An isoleucine in a hydrophobic loop of the target, a bacterial Ubiquitin Mut7-C domain-containing protein, lay where both chains of the starting antibody Fv could touch it. Nearby strands, loops and a helix completed the site.

Target sequence: MAKQTRIFLYGSLRPDIAQESMREYLQQNPLPLTDLLKRLPVRAERVQLVMVNHKAVPFDYAVCPGDRVALFPREYMIFADWKNFRS

Starting design: VH: EVQLVESGGGLVKPGGSLRLSCAASGFTFSSALMNWVRQAPGKGLEWVGRIETKSAGAPTDYAAPVKGRFTISRDDSKNTLYLQMNSLKSEDTAVYYCTTERYDYSTGETSHYWGQGTLVTVSS VL: QSVLTQPPSVSGAPGQRVTISCTGSSSDSGGFIGFYWYQQLPGTAPKLIIYGNNKRASGVPDRFSASKSGPSASLAITGLQAEDEADYYCQSIELGEGFTTVFGTGTKVTVL

Backbone model:
């Protein structure tokens, strides 16, 4: 069932600091995070942490329709040890 | 060693302005997110705002009580963070700290650095 | 504006265990990500003691520990000592349309 997946871009991943950081994507089927990143105007190597529904996930995670996806850049040092945020 | 040294605090009347500075050393300032945090005498910690890196467009975020009155800026060539405070109120009386977070990839340790603080007193 | 609520004070005798709660209000963004704890001795800047929910900062004794459960966090001090008498603050980051830092209301720990 198609749902709006919300994608939040932070820091240097934002295309323009005047724009809202959130994008909507009408998603019909589960999609690997690696494939979702290819559809976004971001350089994947600049992404340090991805959170889905407020939990840190690995890059092979399957994003479901309606998920809340947050992408954080490498300059956010608070998230450098991102695995610690899974608990 | 990381050092953060605030300056520019003092006594000011309500409605006045002050500009605080934070001199940074011992890390790559241009790659760091910088925060201002304040503490009123005998009270708790209150986040004031943050400025991100210039490579990200130096976006800022502010706590509601100061939004529209305070402006954070940075000068990466001088390794200096600034807080411009306008339309000051008595409730802005506090010690103001600059802070930053660093991560050591070799040890896996996170460090939070704080300056010594600078006192701003808003009184008639 | 979201708030992290802590008890105003807790107390214990030397050798006892005390805990400090840190509870976030509901938000439209779905909550707080990651909790940090600071100790502030009188007349000094705050010192980080816990980062990433439960990791002790360098030099912090293992009698300090912390955990997170949903929108709530807890700091525990076991084997309470006189030098633990201080103010303690939790801190988190709230993700919504913005990226904001939130400090807890603060807790005074008294050693009896």

Every structure and binding outcome here was computed, and none was measured. Numbering runs sequentially along each chain rather than following an antibody scheme. Each candidate was made from the best design so far, called the parent.

## Candidate 1: heavy-chain 56

The replacement A56->G removed a methyl group from CDR-H2, where heavy-chain A56 had rested against target G11 and S12. Where it was made, predicted affinity climbed. The glycine only grazed target G11, S12 and R14, but heavy-chain R102 now reached target M77 and light-chain I93 reached target F79. A smaller, more flexible residue may have let the antibody settle better elsewhere. This candidate became the parent.

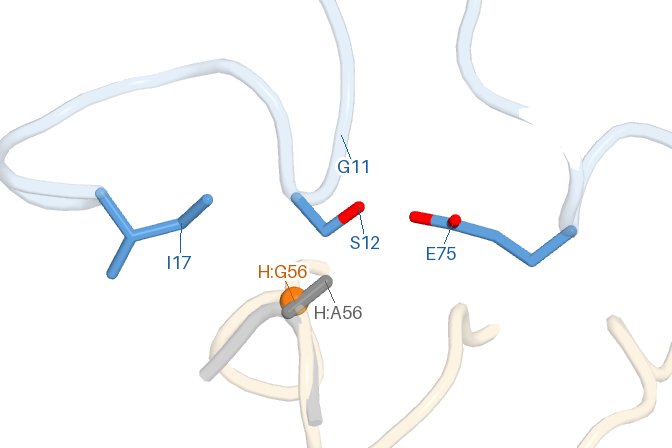
Heavy-chain A56->G near target G11, S12, I17 and E75, with the old side chain gray, the new orange and target residues blue. The close-ups each come from a single predicted structure, whose polar contacts are dashed; some don't hold up in repeat predictions, and the text doesn't count them.

## Candidate 2: heavy-chain 33 and 55, light-chain 29

Heavy-chain L33->W and S55->L came with light-chain S29->A. L33 had lain against target E75 and Y76, S55 had brushed target S12, and S29 had lacked a consistent partner. The computed guess was that the combination weakened binding.

Heavy-chain W33 touched target Y76 and I78, and heavy-chain L55 met target E75. However, heavy-chain T53 lost target E75, and heavy-chain R102 and Y103 lost target M77. The added bulk may have displaced these neighbors, though no single replacement could be blamed.

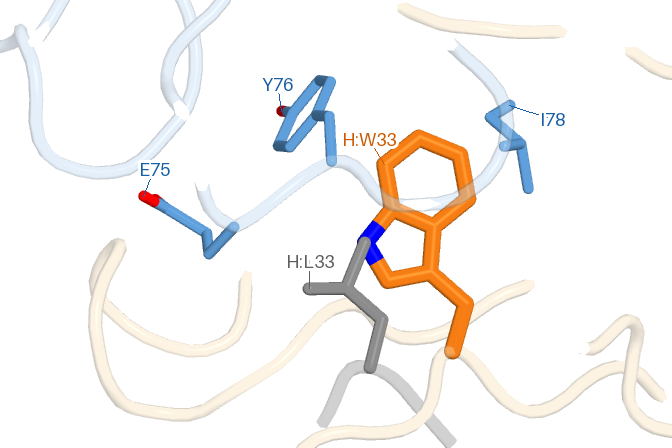
Heavy-chain L33->W with target E75, Y76 and I78.

## Candidate 3: heavy-chain 52

Heavy-chain E52->S shortened a CDR-H2 glutamate that had both leaned on and hydrogen-bonded to target Y76. It yielded a binder predicted to grip the target far less firmly than the parent. No reliable bound arrangement emerged. Serine can form hydrogen bonds, but was probably too short to reach the tyrosine.

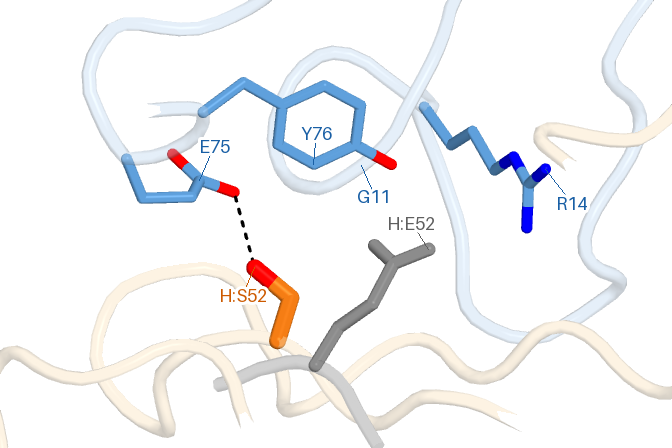
Heavy-chain E52->S with target G11, R14, E75 and Y76.

## Candidate 4: heavy-chain 103

Heavy-chain Y103->L removed a CDR-H3 ring that had covered target M77, A80 and D81. Taken alone, this variant was expected to bind far less tightly than the parent. Its placement on the target was uncertain. Hydrophobicity was apparently insufficient here, perhaps because branched leucine lacks tyrosine's reach, flat face and polar tip.

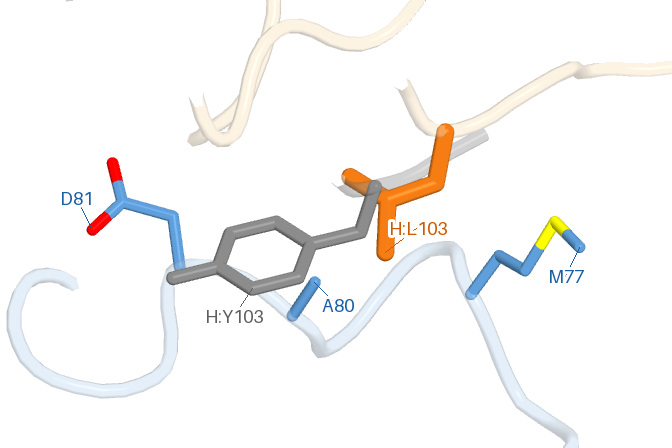
Heavy-chain Y103->L with target M77, A80 and D81.

## Candidate 5: heavy-chain 103 and 110, light-chain 53

Heavy-chain Y103->D and T110->A joined light-chain N53->S. Besides the tyrosine's contacts, these positions had supplied a faint touch from T110 to target D81 and a hydrogen bond from N53 to the backbone of target N84. As a result of the replacements, much predicted affinity was lost.

The complex could not be modelled with confidence. Losing the ring was a plausible cause, given candidate 4, and aspartate might also have repelled target D81. The other replacements may have contributed.

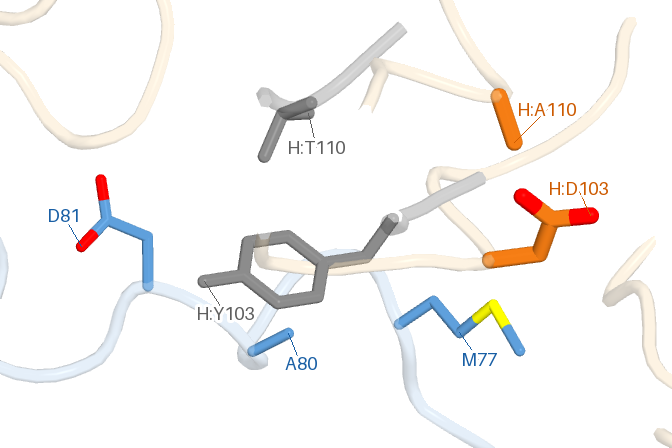
Heavy-chain Y103->D and T110->A, laid onto the parent's pose, with target M77, A80 and D81.

## Candidate 6: heavy-chain 110, light-chain 30 and 95

Heavy-chain T110->Y accompanied light-chain G30->E and L95->Y. T110 had skimmed target D81, G30 had skimmed target H54, and L95 in CDR-L3 had pressed against target F72. Scoring the set suggested better predicted binding.

Light-chain Y95 spread across target Y10, M51, H54, R68, A70 and F72, hydrogen-bonding to the histidine. Heavy-chain Y110 met target I78, while light-chain E30 still only skimmed target H54. Tyrosine's ring and hydroxyl probably suited a hydrophobic strand surface with a polar rim, although the replacements' effects were not separated. All three were carried forward.

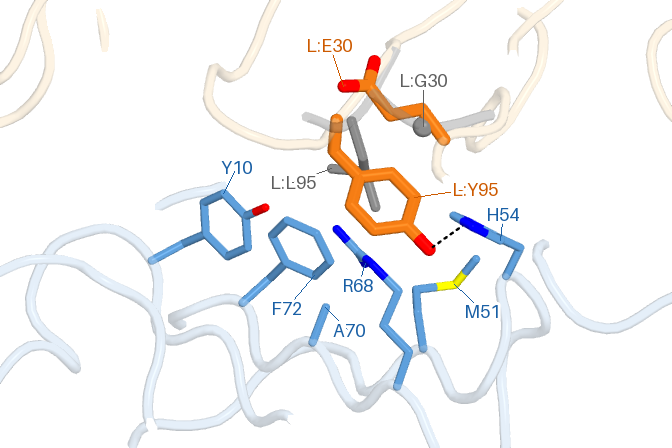
Light-chain L95->Y and G30->E with target Y10, M51, H54, R68, A70 and F72.

## Candidate 7: heavy-chain 33

Heavy-chain L33->E put a charge in CDR-H1, where leucine had contacted target E75 and Y76. With this replacement, modelled affinity slipped. The glutamate touched target M77 and hydrogen-bonded to its backbone, but the leucine's contacts vanished, as did those of heavy-chain T53 with target E75 and heavy-chain R102 with target M77. The new bond apparently did not repay the lost packing, and the nearby target acid may have repelled the carboxylate.

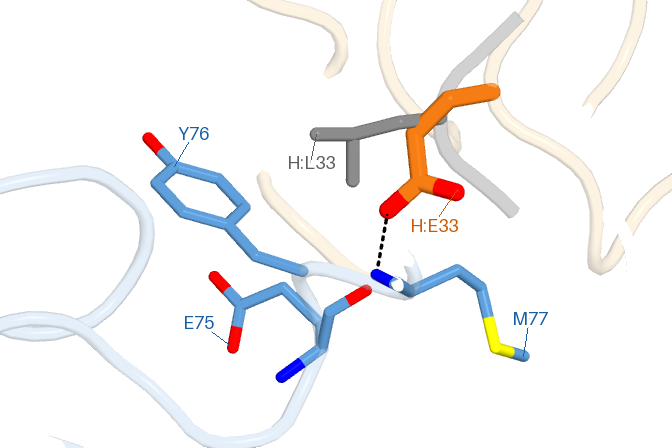
Heavy-chain L33->E with target E75, Y76 and M77.

## Candidate 8: heavy-chain 31, light-chain 93

Heavy-chain S31->N was paired with light-chain I93->F. The serine had scarcely reached target E75, whereas the CDR-L3 isoleucine had sat against target I78 and F79. The prediction was that the pair strengthened binding.

Light-chain F93 kept the same partners, and heavy-chain N31 remained peripheral. Light-chain F99 gained target I78 as light-chain Y36 lost it, and light-chain D28 formed a salt bridge with target R6. The larger ring may have fitted the hydrophobic loop more snugly, but its share was not isolated. Both replacements entered the parent.

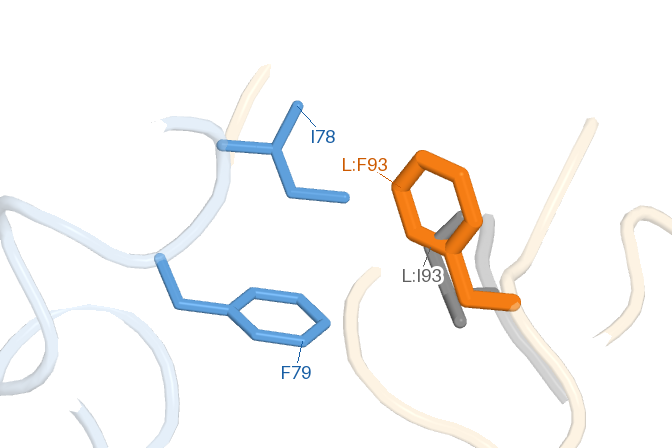
Light-chain I93->F with target I78 and F79.

## Candidate 9: heavy-chain 53

Heavy-chain T53->F enlarged a CDR-H2 residue that had abutted target E75. It yielded a binder expected to hold the target less firmly than the parent. Phenylalanine kept that contact, but heavy-chain L33 lost its own contact with the same glutamate. The ring may have crowded its neighbor while offering an acidic residue no polar partner.

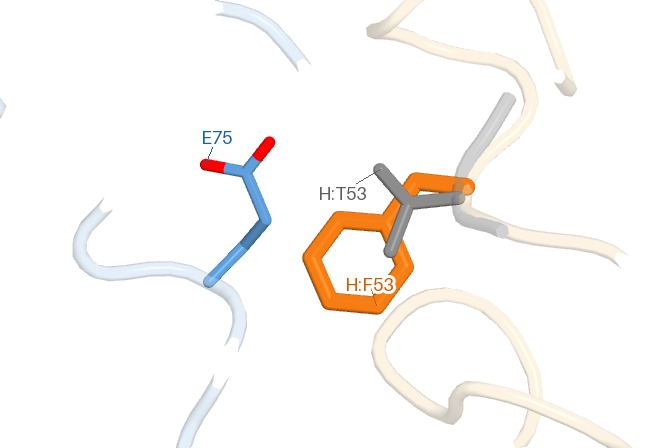
Heavy-chain T53->F with target E75.

## Candidate 10: light-chain 28

Light-chain D28->E lengthened a CDR-L1 aspartate that had formed a salt bridge with target R6 and a backbone hydrogen bond to target R68. Taken alone, the variant was predicted to bind about as tightly as the parent, which was retained. The glutamate made no lasting contact, so those bonds probably contributed little. Salt bridges open to water often barely repay the cost of desolvating their charges.

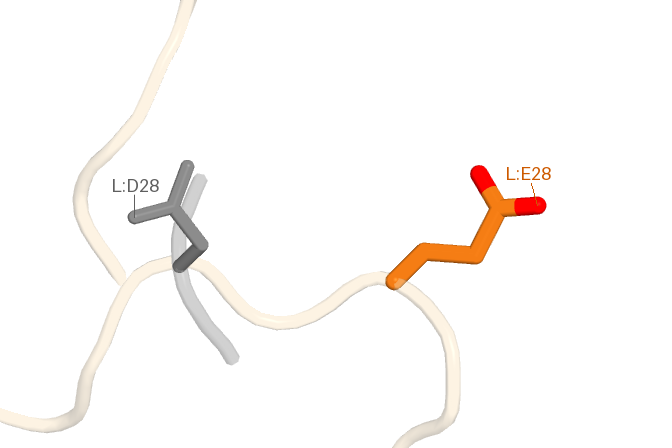
Light-chain D28->E, with the parent laid onto the new pose and no target residue close enough to draw.

## Candidate 11: light-chain 34

Light-chain G34->R added a long, charged side chain to CDR-L1, where glycine had just reached target F85. As a result, computed affinity fell sharply.

The antibody shifted, and arginine only brushed target A80, D81, N84 and F85. Heavy-chain E101 and R102 lost target I78 and M77, respectively. The arginine probably could not be accommodated without moving CDR-H3 on the target loop.

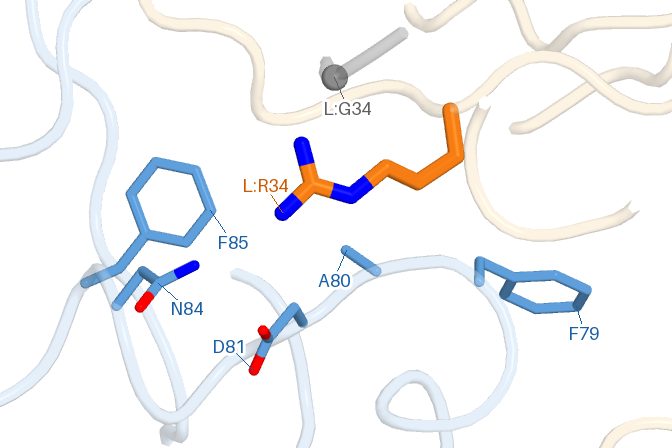
Light-chain G34->R with target F79, A80, D81, N84 and F85.

## Candidate 12: heavy-chain 102, light-chain 53

Heavy-chain R102->K came with light-chain N53->Q. The arginine had lain against target M77, and the CDR-L2 asparagine had hydrogen-bonded to the backbone of target N84. Scoring the pair suggested poorer predicted binding.

Lysine found no stable partner, and glutamine instead contacted target D81, with a backbone hydrogen bond. Both replacements conserved chemical class, so side-chain length or shape probably mattered at one or both positions.

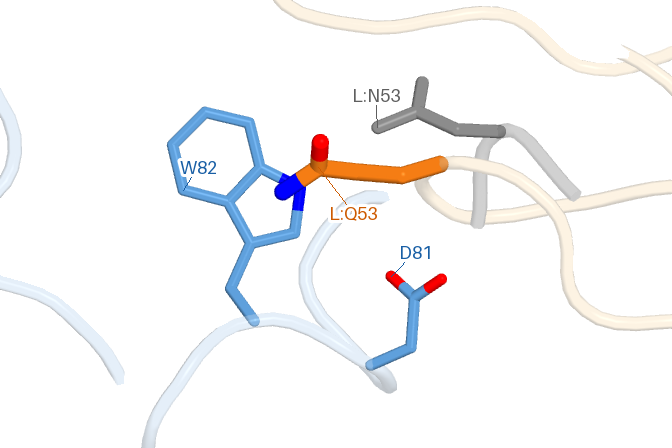
Light-chain N53->Q with target D81 and W82, the parent laid onto the new pose.

## Candidate 13: heavy-chain 52, light-chain 33 and 99

Heavy-chain E52->F joined light-chain I33->M and F99->W. E52 had bonded to target Y76 while lying near the like charge of target E75. I33 had nestled among target L49, M51, F72, F79 and F85, and F99 among target Y10, F72, Y76, I78 and F79. Where these replacements were made, predicted affinity dropped steeply.

No dependable pose was available to explain why. Losing the hydrogen bond would fit candidate 3, but reshaping two closely surrounded hydrophobic residues could also have been costly.

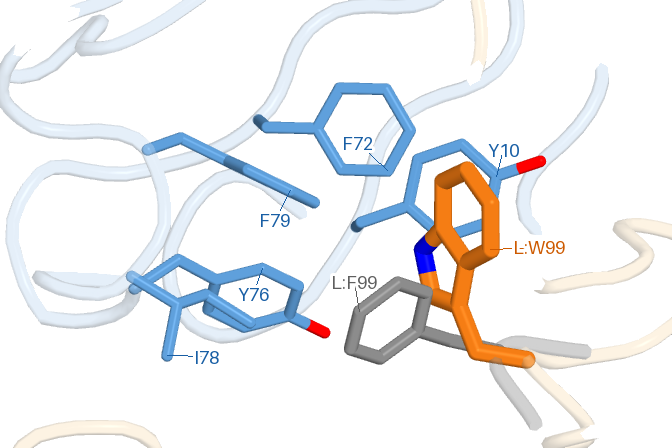
Light-chain F99->W, laid onto the parent's pose, with target Y10, F72, Y76, I78 and F79.

## Candidate 14: heavy-chain 57, light-chain 28 and 33

Heavy-chain G57->I accompanied light-chain D28->W and I33->M. G57 had grazed target I17, D28 had bonded to target R6 and R68, and I33 had occupied the hydrophobic patch around target M51. The computed expectation was that the set greatly weakened binding.

The antibody moved. Heavy-chain I57 brushed target Q19, light-chain W28 had no regular partner, and light-chain M33 only skimmed target M51 and I78. Flexible methionine may have filled the patch less well than branched isoleucine, though it was never tested alone.

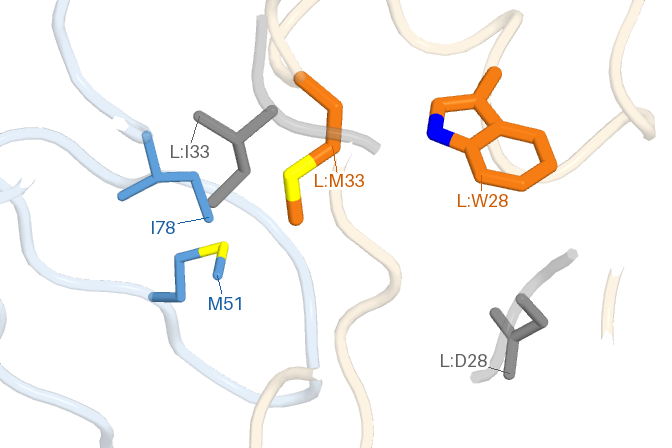
Light-chain I33->M and D28->W with target M51 and I78, the parent laid onto the new pose.

## Candidate 15: heavy-chain 102, light-chain 34 and 52

Heavy-chain R102->Q was combined with light-chain G34->V and G52->F. R102 had contacted target M77, both glycines had lightly touched target F85, and G52 had also brushed target N84. The combination yielded a binder modelled to grip less firmly than the parent.

Valine pressed on target F85, and phenylalanine on target I78, D81 and F85. However, glutamine hardly reached target M77, and light-chain S27 and S29 lost backbone hydrogen bonds to target H54 and R68. The new packing apparently did not offset these losses.

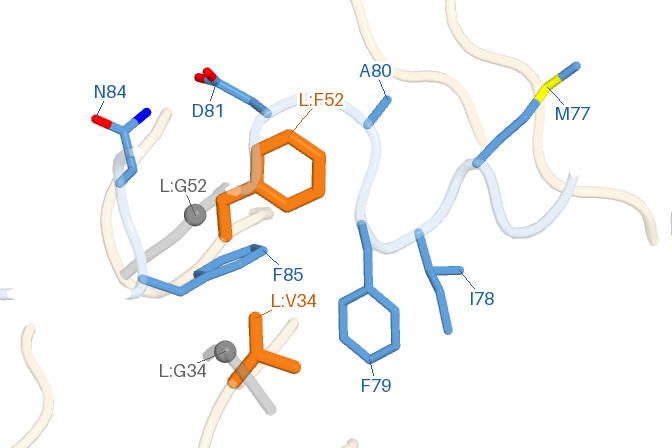
Light-chain G52->F and G34->V with target M77, I78, F79, A80, D81, N84 and F85.

## What the predictions favored

The best design was candidate 8, predicted to bind far better than the start through a confidently modelled interface. It carried heavy-chain S31->N, A56->G and T110->Y, and light-chain G30->E, I93->F and L95->Y.

Final design: VH: EVQLVESGGGLVKPGGSLRLSCAASGFTFSNALMNWVRQAPGKGLEWVGRIETKSGGAPTDYAAPVKGRFTISRDDSKNTLYLQMNSLKSEDTAVYYCTTERYDYSTGEYSHYWGQGTLVTVSS VL: QSVLTQPPSVSGAPGQRVTISCTGSSSDSEGFIGFYWYQQLPGTAPKLIIYGNNKRASGVPDRFSASKSGPSASLAITGLQAEDEADYYCQSFEYGEGFTTVFGTGTKVTVL

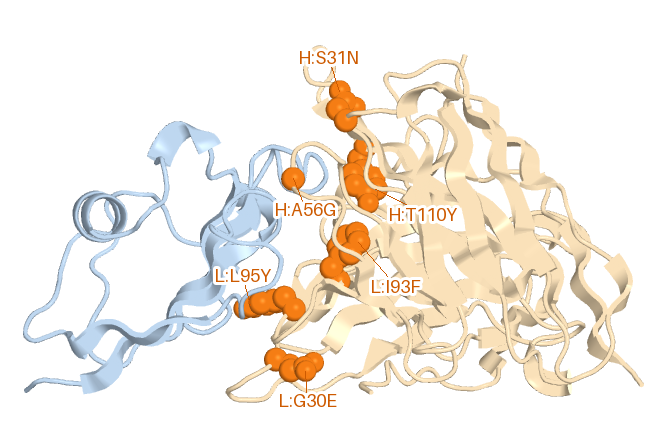
The final complex, with the target pale blue, the binder pale orange and side chains that differ from the start as orange spheres.

The predictions favored hydrophobic, largely aromatic coverage of the target's Y76 to F79 loop and adjoining strands. Light-chain F93 and F99 and heavy-chain Y110 met target I78, while light-chain I33 and Y95 covered target M51 and F72. These positions were varied only in combinations. Single replacements gave firmer support on the heavy chain: tyrosine at 103 against target M77 and A80, a glutamate at 52 long enough to bond to target Y76, leucine at 33 and threonine at 53 beside target E75, and glycine at 56.

The predictions disfavored shortening heavy-chain E52 or Y103, adding bulk or another acid beside target E75, and replacing light-chain G34 with arginine. Keeping heavy-chain R102 against target M77 also appeared useful, whereas the salt bridge to target R6 seemed dispensable. Overall, they favored aromatic side chains on the target's hydrophobic surface, provided that the heavy chain kept its hold on target E75, Y76 and M77.